# Fitting a minibinder to a Pseudomonas YafO family toxin

This site posed a problem of mixed chemistry: acidic side chains lay among hydrophobic patches and a glycine-rich loop with exposed backbone. A binder had to cover nonpolar surface while finding partners for the polar groups it shielded from water. The target was a YafO family toxin from a Pseudomonas type II toxin-antitoxin system.

Target sequence: MTAVVLSRKLTIDLSTQFGAAAPYDFASEFQLWKNGGIGYGDTFGKNSLFARPPELVRLGMEKVHLETQADTARWNSMMDQGVTDPNAYTSNRVLVYSRLGDMQYQPFLLLQILDPGHAFMQDPSKVATLALFHEMERAAFAKRVIGDNWVVAGMP

The starting minibinder had 91 residues and met the toxin mainly through helix 1, helix 3 and its tail loop.

Starting sequence: MTPKEILELQLAKARKKMQRIIAEKGDPKDFKPFKSMEDADKFEAKMKKLFDEAAKKKDEKAIEAVLEEVKKILKAMKKYLGFSPFSRKKQ

Co-folded model of the target and the binder:
Amino acid sequence: MTAVVLSRKLTIDLSTQFGAAAPYDFASEFQLWKNGGIGYGDTFGKNSLFARPPELVRLGMEKVHLETQADTARWNSMMDQGVTDPNAYTSNRVLVYSRLGDMQYQPFLLLQILDPGHAFMQDPSKVATLALFHEMERAAFAKRVIGDNWVVAGMP
Amino acid sequence: MTPKEILELQLAKARKKMQRIIAEKGDPKDFKPFKSMEDADKFEAKMKKLFDEAAKKKDEKAIEAVLEEVKKILKAMKKYLGFSPFSRKKQ
């Protein structure tokens, strides 16, 4: 099963905004998306690797556009028209994540939702902070004890 | 993920969406695929049965057809519900 872990920040952000089940639901939605179990116009849209700066590229950081209330009507219209190009499904709310390829189970680390995403990514100091945050979360997860408050799916 | 794992997550998502349709829309008389949780339960059982039969025969095309059928239902539910956050706080 595709392994997923949420950063502790993302867990808190989703829980606070959408309730206690939201982090677990988001992990399972991500699992389905990565395996083609849901369509492009459902929750997840355009996905790409960061092309810059080097610190995010080195981490293998990826970004995927998330469906928002503002984009839903357009995304549904494109789904009705049979648009299969995932790059058509765009938004300004972006999940940033990476795959922790050196770890057992090679989990995807779902790091943070950026909203507004484009303004965040244009700010070099926020991008540098994001890279540091990724490494702090990776190190903390590597040292976790089973029963800690990490949200995981597809792994112990 | 295995095709069986994908199916289980898809069906769990479909069940949650049907529960939300009933809770938010009341009687879902104009949601054509299902009119009740009973219809959704019957669909789930049928998809599991078809999957098990296809898996026993190692019929990969039939397995893919089952997963695709559930994706069609999930798409219909998404369009019927409109925008829906990943989970909902109780009102």

All structures and binding outcomes here were computed, not measured. Each trial was built on the current lead, the best design so far, and compared with it. Swaps always refer to the binder.

## 1. Lys71Ile and Met77Leu

Applied to the starting design, Lys71Ile and Met77Leu were predicted to harm binding greatly. In helix 3, Lys71 had hydrogen-bonded to the backbone of target Gly36 and lain against Gly37 and Ile38. Isoleucine, which has no side-chain donor, lost its hold on that loop. Neither residue at binder position 77 kept a stable contact.

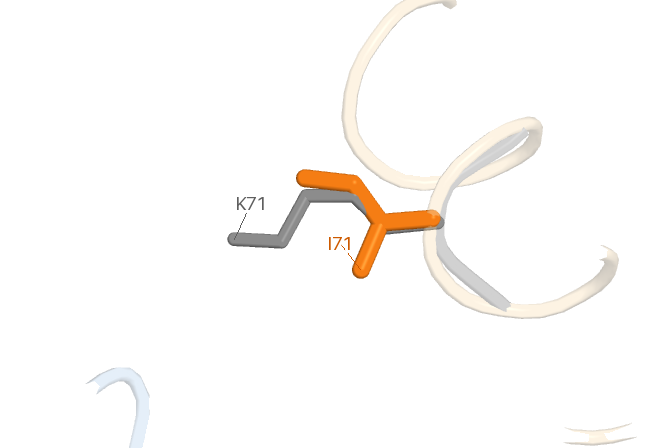
Lys71Ile, with the old side chain gray and the new orange; target residues, blue in close-ups, are too distant to appear. These views use one predicted model apiece and draw its polar contacts as dashes; some don't hold up in repeat predictions, and the text doesn't count them.

## 2. Lys16Gly, Lys17Leu, Phe86Glu and Lys89Glu

With Lys16Gly, Lys17Leu, Phe86Glu and Lys89Glu, binding was expected to fall sharply. The complex could not be modelled reliably. Removing Lys16's salt bridge to target Asp25 and Phe86's packing against target Phe26 were both plausible causes.

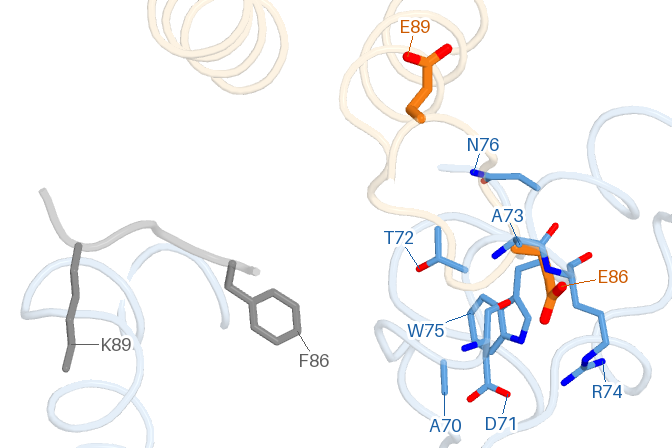
Phe86Glu and Lys89Glu, with target residues Ala70 to Asn76.

## 3. Lys16Arg and Arg88Pro

Once Lys16Arg and Arg88Pro were introduced, the design became a tighter predicted binder. In helix 1, arginine's broad guanidinium bridged both target Asp25 and Glu29, where lysine had reached only Asp25. In the tail, Pro88 settled against target Phe18 and Arg93, whereas Arg88 had only grazed Phe18. Either could have helped, and both entered the current lead.

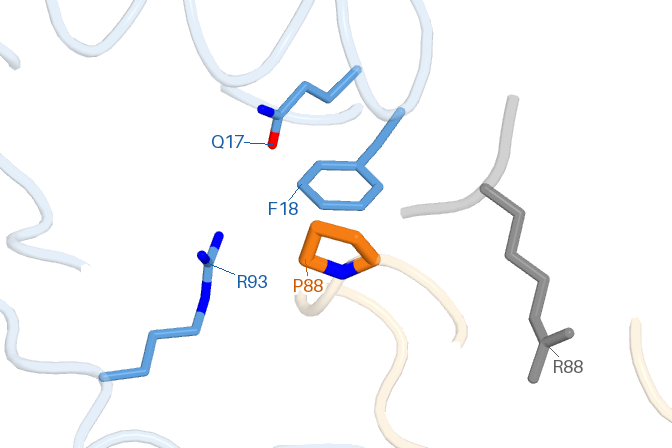
Arg88Pro, with target Gln17, Phe18 and Arg93.

## 4. Ile6Glu and Lys78Glu

When Ile6Glu and Lys78Glu were applied, predicted binding went down steeply. No dependable pose emerged. In helix 3, Lys78 had paired with target Glu67, hydrogen-bonded to Asn76 and the Gly41 backbone, and touched Asp42 and Met79. That acidic pocket would probably repel glutamate, although the loss of Ile6's packing on target Asn35 may also have mattered.

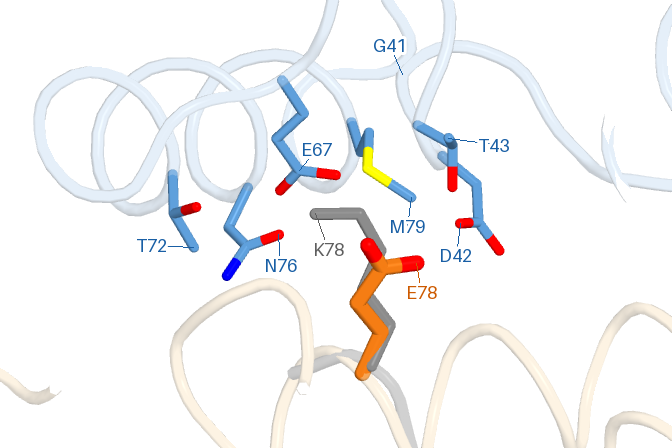
Lys78Glu, with target Gly41, Asp42, Glu67, Asn76 and Met79.

## 5. Leu9Gln and Ser87Tyr

Leu9Gln and Ser87Tyr were together predicted to be highly detrimental. Gln9 still touched target Leu32 and added hydrogen bonds to Ser28 and Gln31. Tyr87 gained one to target Thr72 but gave up serine's backbone bond to Gln69, while binder Ser84 lost its contacts with target Glu67, Thr68 and Gln69. The ring may have disturbed the tail's seating.

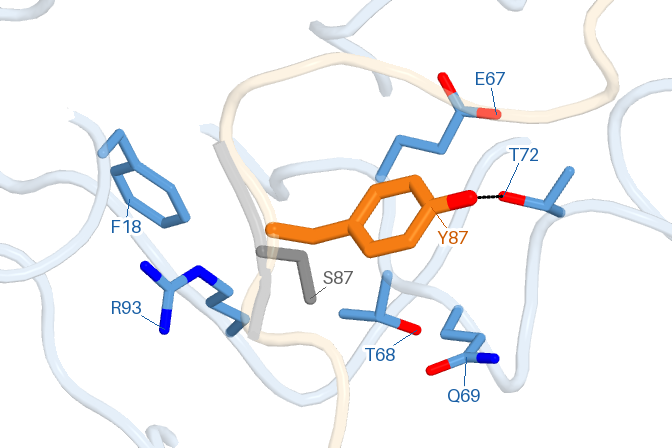
Ser87Tyr, with target Glu67, Thr68, Gln69 and Thr72.

## 6. Gln10Val and Lys71His

For the Gln10Val and Lys71His variant, binding was expected to decrease greatly. Valine touched target Leu32 but could not replace glutamine's hydrogen bond to the Gly37 backbone. His71 bonded to target Gly37 instead of Gly36 and lost Ile38. A weaker grip on the glycine-rich loop was a plausible explanation.

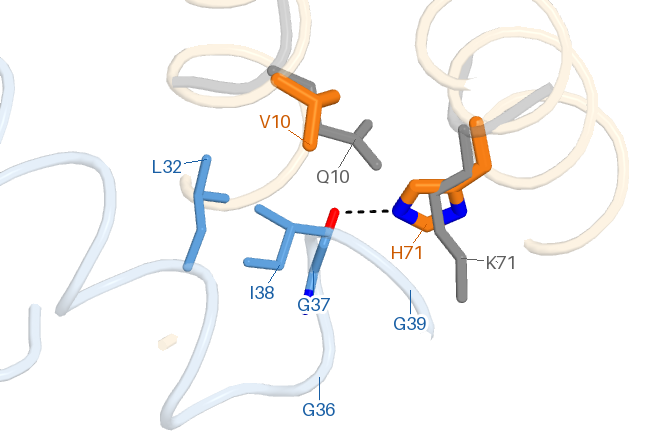
Lys71His and Gln10Val, with target Leu32 and Gly36 to Gly39.

## 7. Met1Pro, Ile6Val, Lys75Glu and Lys78Asn

Once Met1Pro, Ile6Val, Lys75Glu and Lys78Asn were in place, the design became a much weaker predicted binder. Its position on the toxin was uncertain. Helix 3 had lost the amines with which Lys75 bonded to the target Met79 backbone and Lys78 paired with target Glu67, but the amino-terminal swaps could also have contributed.

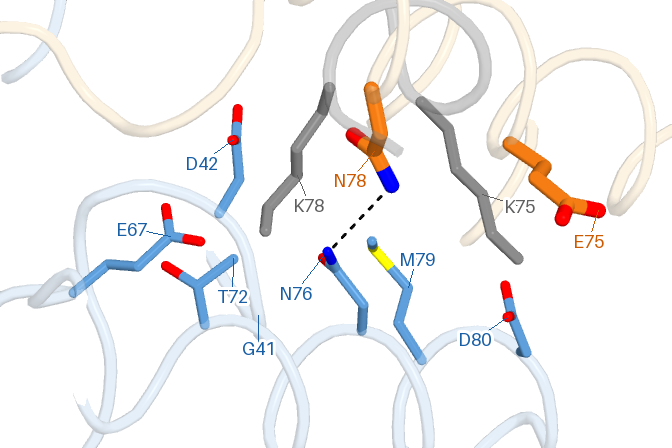
Lys78Asn and Lys75Glu, with target Asp42, Glu67, Asn76, Met79 and Asp80.

## 8. Ile6Arg and Leu74Phe

With Ile6Arg and Leu74Phe applied, modelled binding went down. Phe74 reached target Asp42 and Met79, where leucine had merely brushed Gly37 and Ile38. However, Arg6 abandoned target Asn35, and binder Met1 slipped off target Met1, Thr2 and Gln31. The loosened amino terminus may have outweighed any new packing.

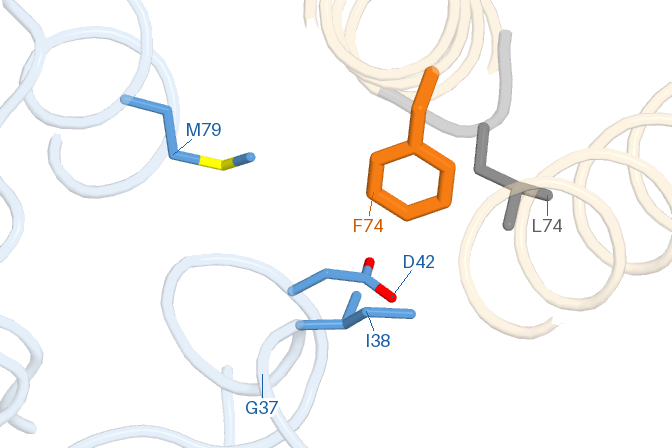
Leu74Phe, with target Gly37, Ile38, Asp42 and Met79.

## 9. Phe83His and Ser87Arg

Applied to the current lead, Phe83His and Ser87Arg were predicted to benefit binding. Binder position 83 remained marginal to the interface. Arg87 lay along target Glu67, Thr68 and Gln69 and hydrogen-bonded to Thr72. Tyrosine had made those same contacts, so arginine's flexibility or its charge near the glutamate may have mattered. Both swaps were carried forward.

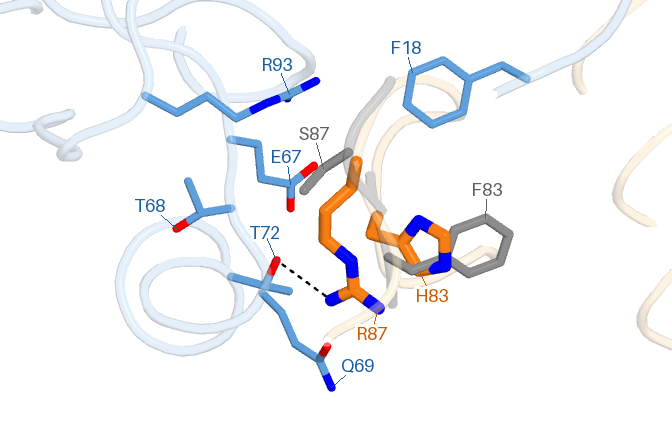
Ser87Arg and Phe83His, with target Glu67, Thr68, Gln69 and Thr72.

## 10. Gln10Leu, Ser84Gln, Arg87His and Lys90His

With Gln10Leu, Ser84Gln, Arg87His and Lys90His, binding was expected to drop far below the current lead's. Leu10, like valine earlier, forfeited the bond to target Gly37. In the tail, Gln84 lost target Thr43 and a backbone bond to Glu67, His87 retained only Thr68, and His90 let go of Gln69. These losses were too widespread to assign blame.

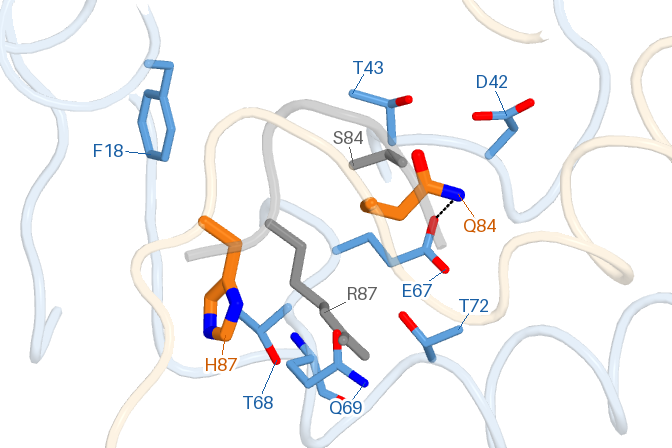
Arg87His and Ser84Gln, with target Thr43, Glu67, Thr68, Gln69 and Thr72.

## 11. Lys13Leu, Asp52Asn, Leu67Lys and Pro85Leu

Once Lys13Leu, Asp52Asn, Leu67Lys and Pro85Leu were introduced, the design became a stronger predicted binder. In helix 1, Leu13 surrendered lysine's salt bridge to target Glu29 and hydrogen bonds to Asp25 and Ser28, yet still packed against Glu29 and Leu32. Leucine may have been cheaper to bury there.

Asn52 stayed off the interface and Lys67 and Leu85 only skimmed it, while binder Phe86 gained contact with target Phe18. All four swaps joined the current lead, with no way to divide the credit.

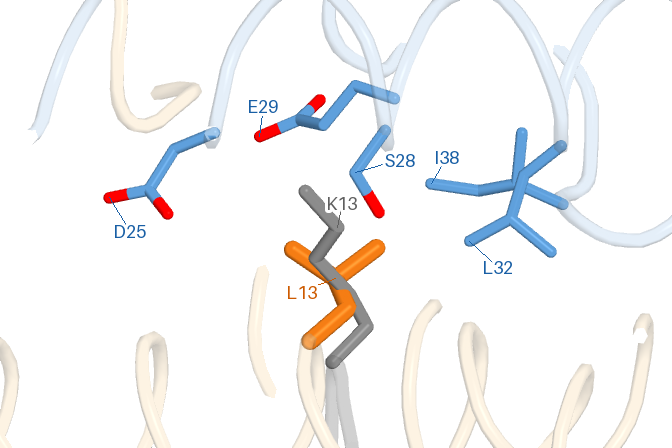
Lys13Leu, with target Asp25, Ser28, Glu29, Leu32 and Ile38.

## 12. Phe86Asp and Arg87His

When Phe86Asp and Arg87His were applied, computed binding plunged. Phe86 had nestled among target Phe18, Ala22, Asp25, Phe26 and Glu29, a hydrophobic patch with an acidic rim that should suit aspartate poorly. Asp86 left that patch, His87 lost arginine's contacts around target Thr72, and the binder shifted position.

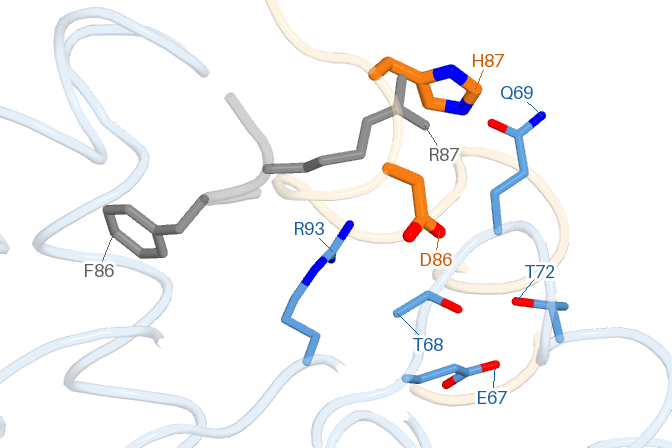
Phe86Asp and Arg87His, with target Glu67, Thr68, Gln69, Thr72 and Arg93.

## 13. Lys71Arg, His83Asn, Leu85Pro and Arg87Tyr

Lys71Arg, His83Asn, Leu85Pro and Arg87Tyr were jointly predicted to be very damaging. Arg71 preserved the bond to target Gly36, and binder positions 83 and 85 stayed peripheral. Tyr87 kept arginine's packing but lacked its charge and its bond to target Thr72. Such modest contact changes did not fully explain the drop.

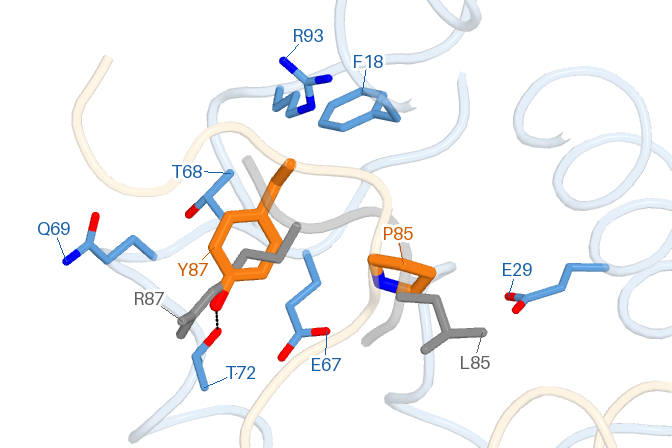
Arg87Tyr and Leu85Pro, with target Phe18, Glu29, Glu67, Gln69 and Thr72.

## 14. Glu5Arg and Leu74Ile

For the Glu5Arg and Leu74Ile variant, binding was expected to stay about level. Arg5 lost glutamate's contact with target Met1, while Ile74 sat more firmly against target Ile38 than leucine had. The effects were either small or offsetting, and the current lead stood.

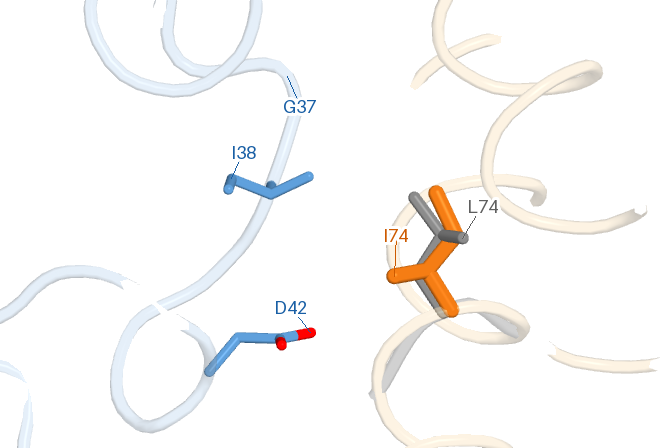
Leu74Ile, with target Gly37, Ile38 and Asp42.

## 15. Lys78Leu and Lys90Gln

Once Lys78Leu and Lys90Gln were introduced, the design became a far weaker predicted binder. Leu78 still touched target Asp42 but had no amine for Gly41, Glu67 or Asn76, and the binder moved. Lys90 had only brushed target Gln69, so losing the Lys78 network was the likelier cause.

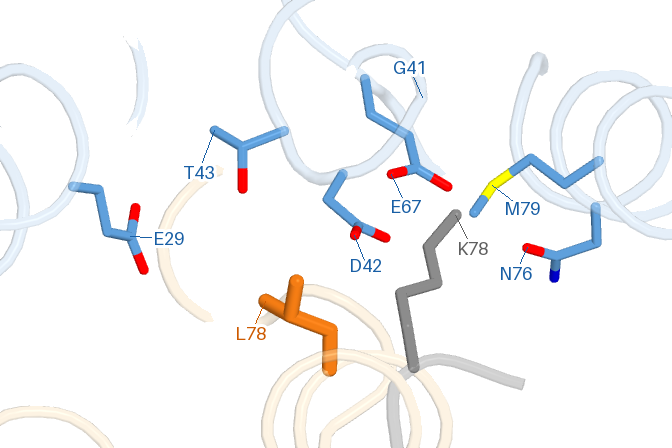
Lys78Leu, with target Gly41, Asp42, Glu67, Asn76 and Met79.

## 16. Glu5Ala and Lys67Glu

With Glu5Ala and Lys67Glu applied, predicted binding stayed essentially flat. Ala5 kept only a faint contact with target Met1. Binder Glu67, like the lysine before it, hovered near target Asn35 and Gly36, probably too loosely for the charge reversal to matter. Neither swap was kept.

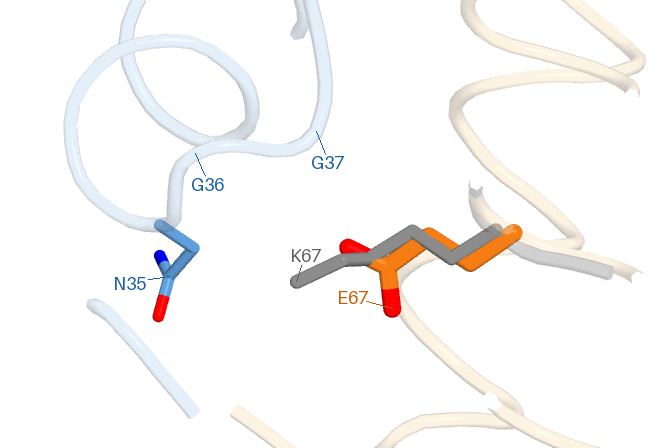
Binder Lys67Glu, with target Asn35, Gly36 and Gly37.

## 17. Ile6Val, Leu9Lys, Leu74Val and Leu85Phe

Applied together, Ile6Val, Leu9Lys, Leu74Val and Leu85Phe were predicted to be roughly neutral for binding. Lys9 kept leucine's packing on target Leu32 and hydrogen-bonded to Gln31, Val6 touched target Asn35 more lightly, and Val74 and Phe85 remained peripheral. This tolerance suggested that valine at position 6 and polarity at position 9 had not alone caused the earlier losses. The current lead was retained.

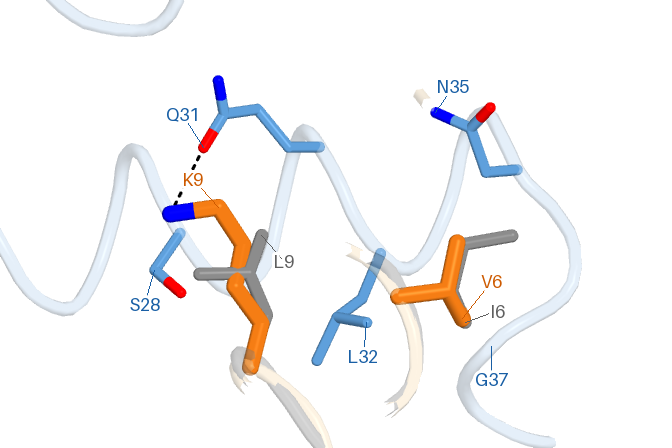
Leu9Lys and Ile6Val, with target Ser28, Gln31, Leu32, Asn35 and Gly37.

## What this target wants from a binder

The best design came from trial 11 and carried Lys13Leu, Lys16Arg, Asp52Asn, Leu67Lys, Phe83His, Pro85Leu, Ser87Arg and Arg88Pro. Its interface was modelled with confidence, and its predicted binding far exceeded that of the start.

Final sequence: MTPKEILELQLALARRKMQRIIAEKGDPKDFKPFKSMEDADKFEAKMKKLFNEAAKKKDEKAIEAVKEEVKKILKAMKKYLGHSLFRPKKQ

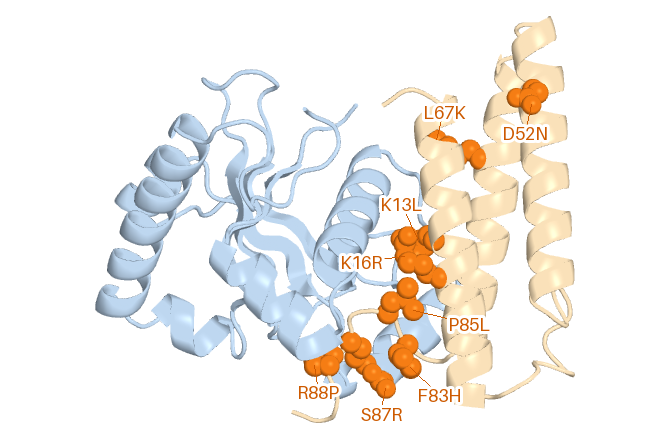
The final complex, with the target pale blue, the binder pale orange and side chains changed from the start as orange spheres.

Because swaps always came in groups, individual preferences remained inferences. The predictions favored positive charge facing the target's acids: above all binder Lys78 at target Glu67, supported by Arg16 at Asp25, Lys17 at Asp42 and Lys79 at Asp80. They also favored hydrogen-bond donors for exposed backbone, with binder Gln10 and Lys71 on the glycine-rich loop and Lys75 at target Met79.

Nonpolar contact was favored from binder Leu13 against target Leu32, and from Phe86 among target Phe18 and Phe26. The preferred tail also placed a small polar Ser84 at target Glu67, a long basic Arg87 at Thr72 and a compact Pro88 at Arg93.

Binder positions 5 and 67 appeared permissive, and 74 accepted aliphatic side chains. The predictions argued against replacing Lys71 or Lys78, making position 10 hydrophobic, or placing a charge at 6, an acid at 86, or histidine or tyrosine at 87.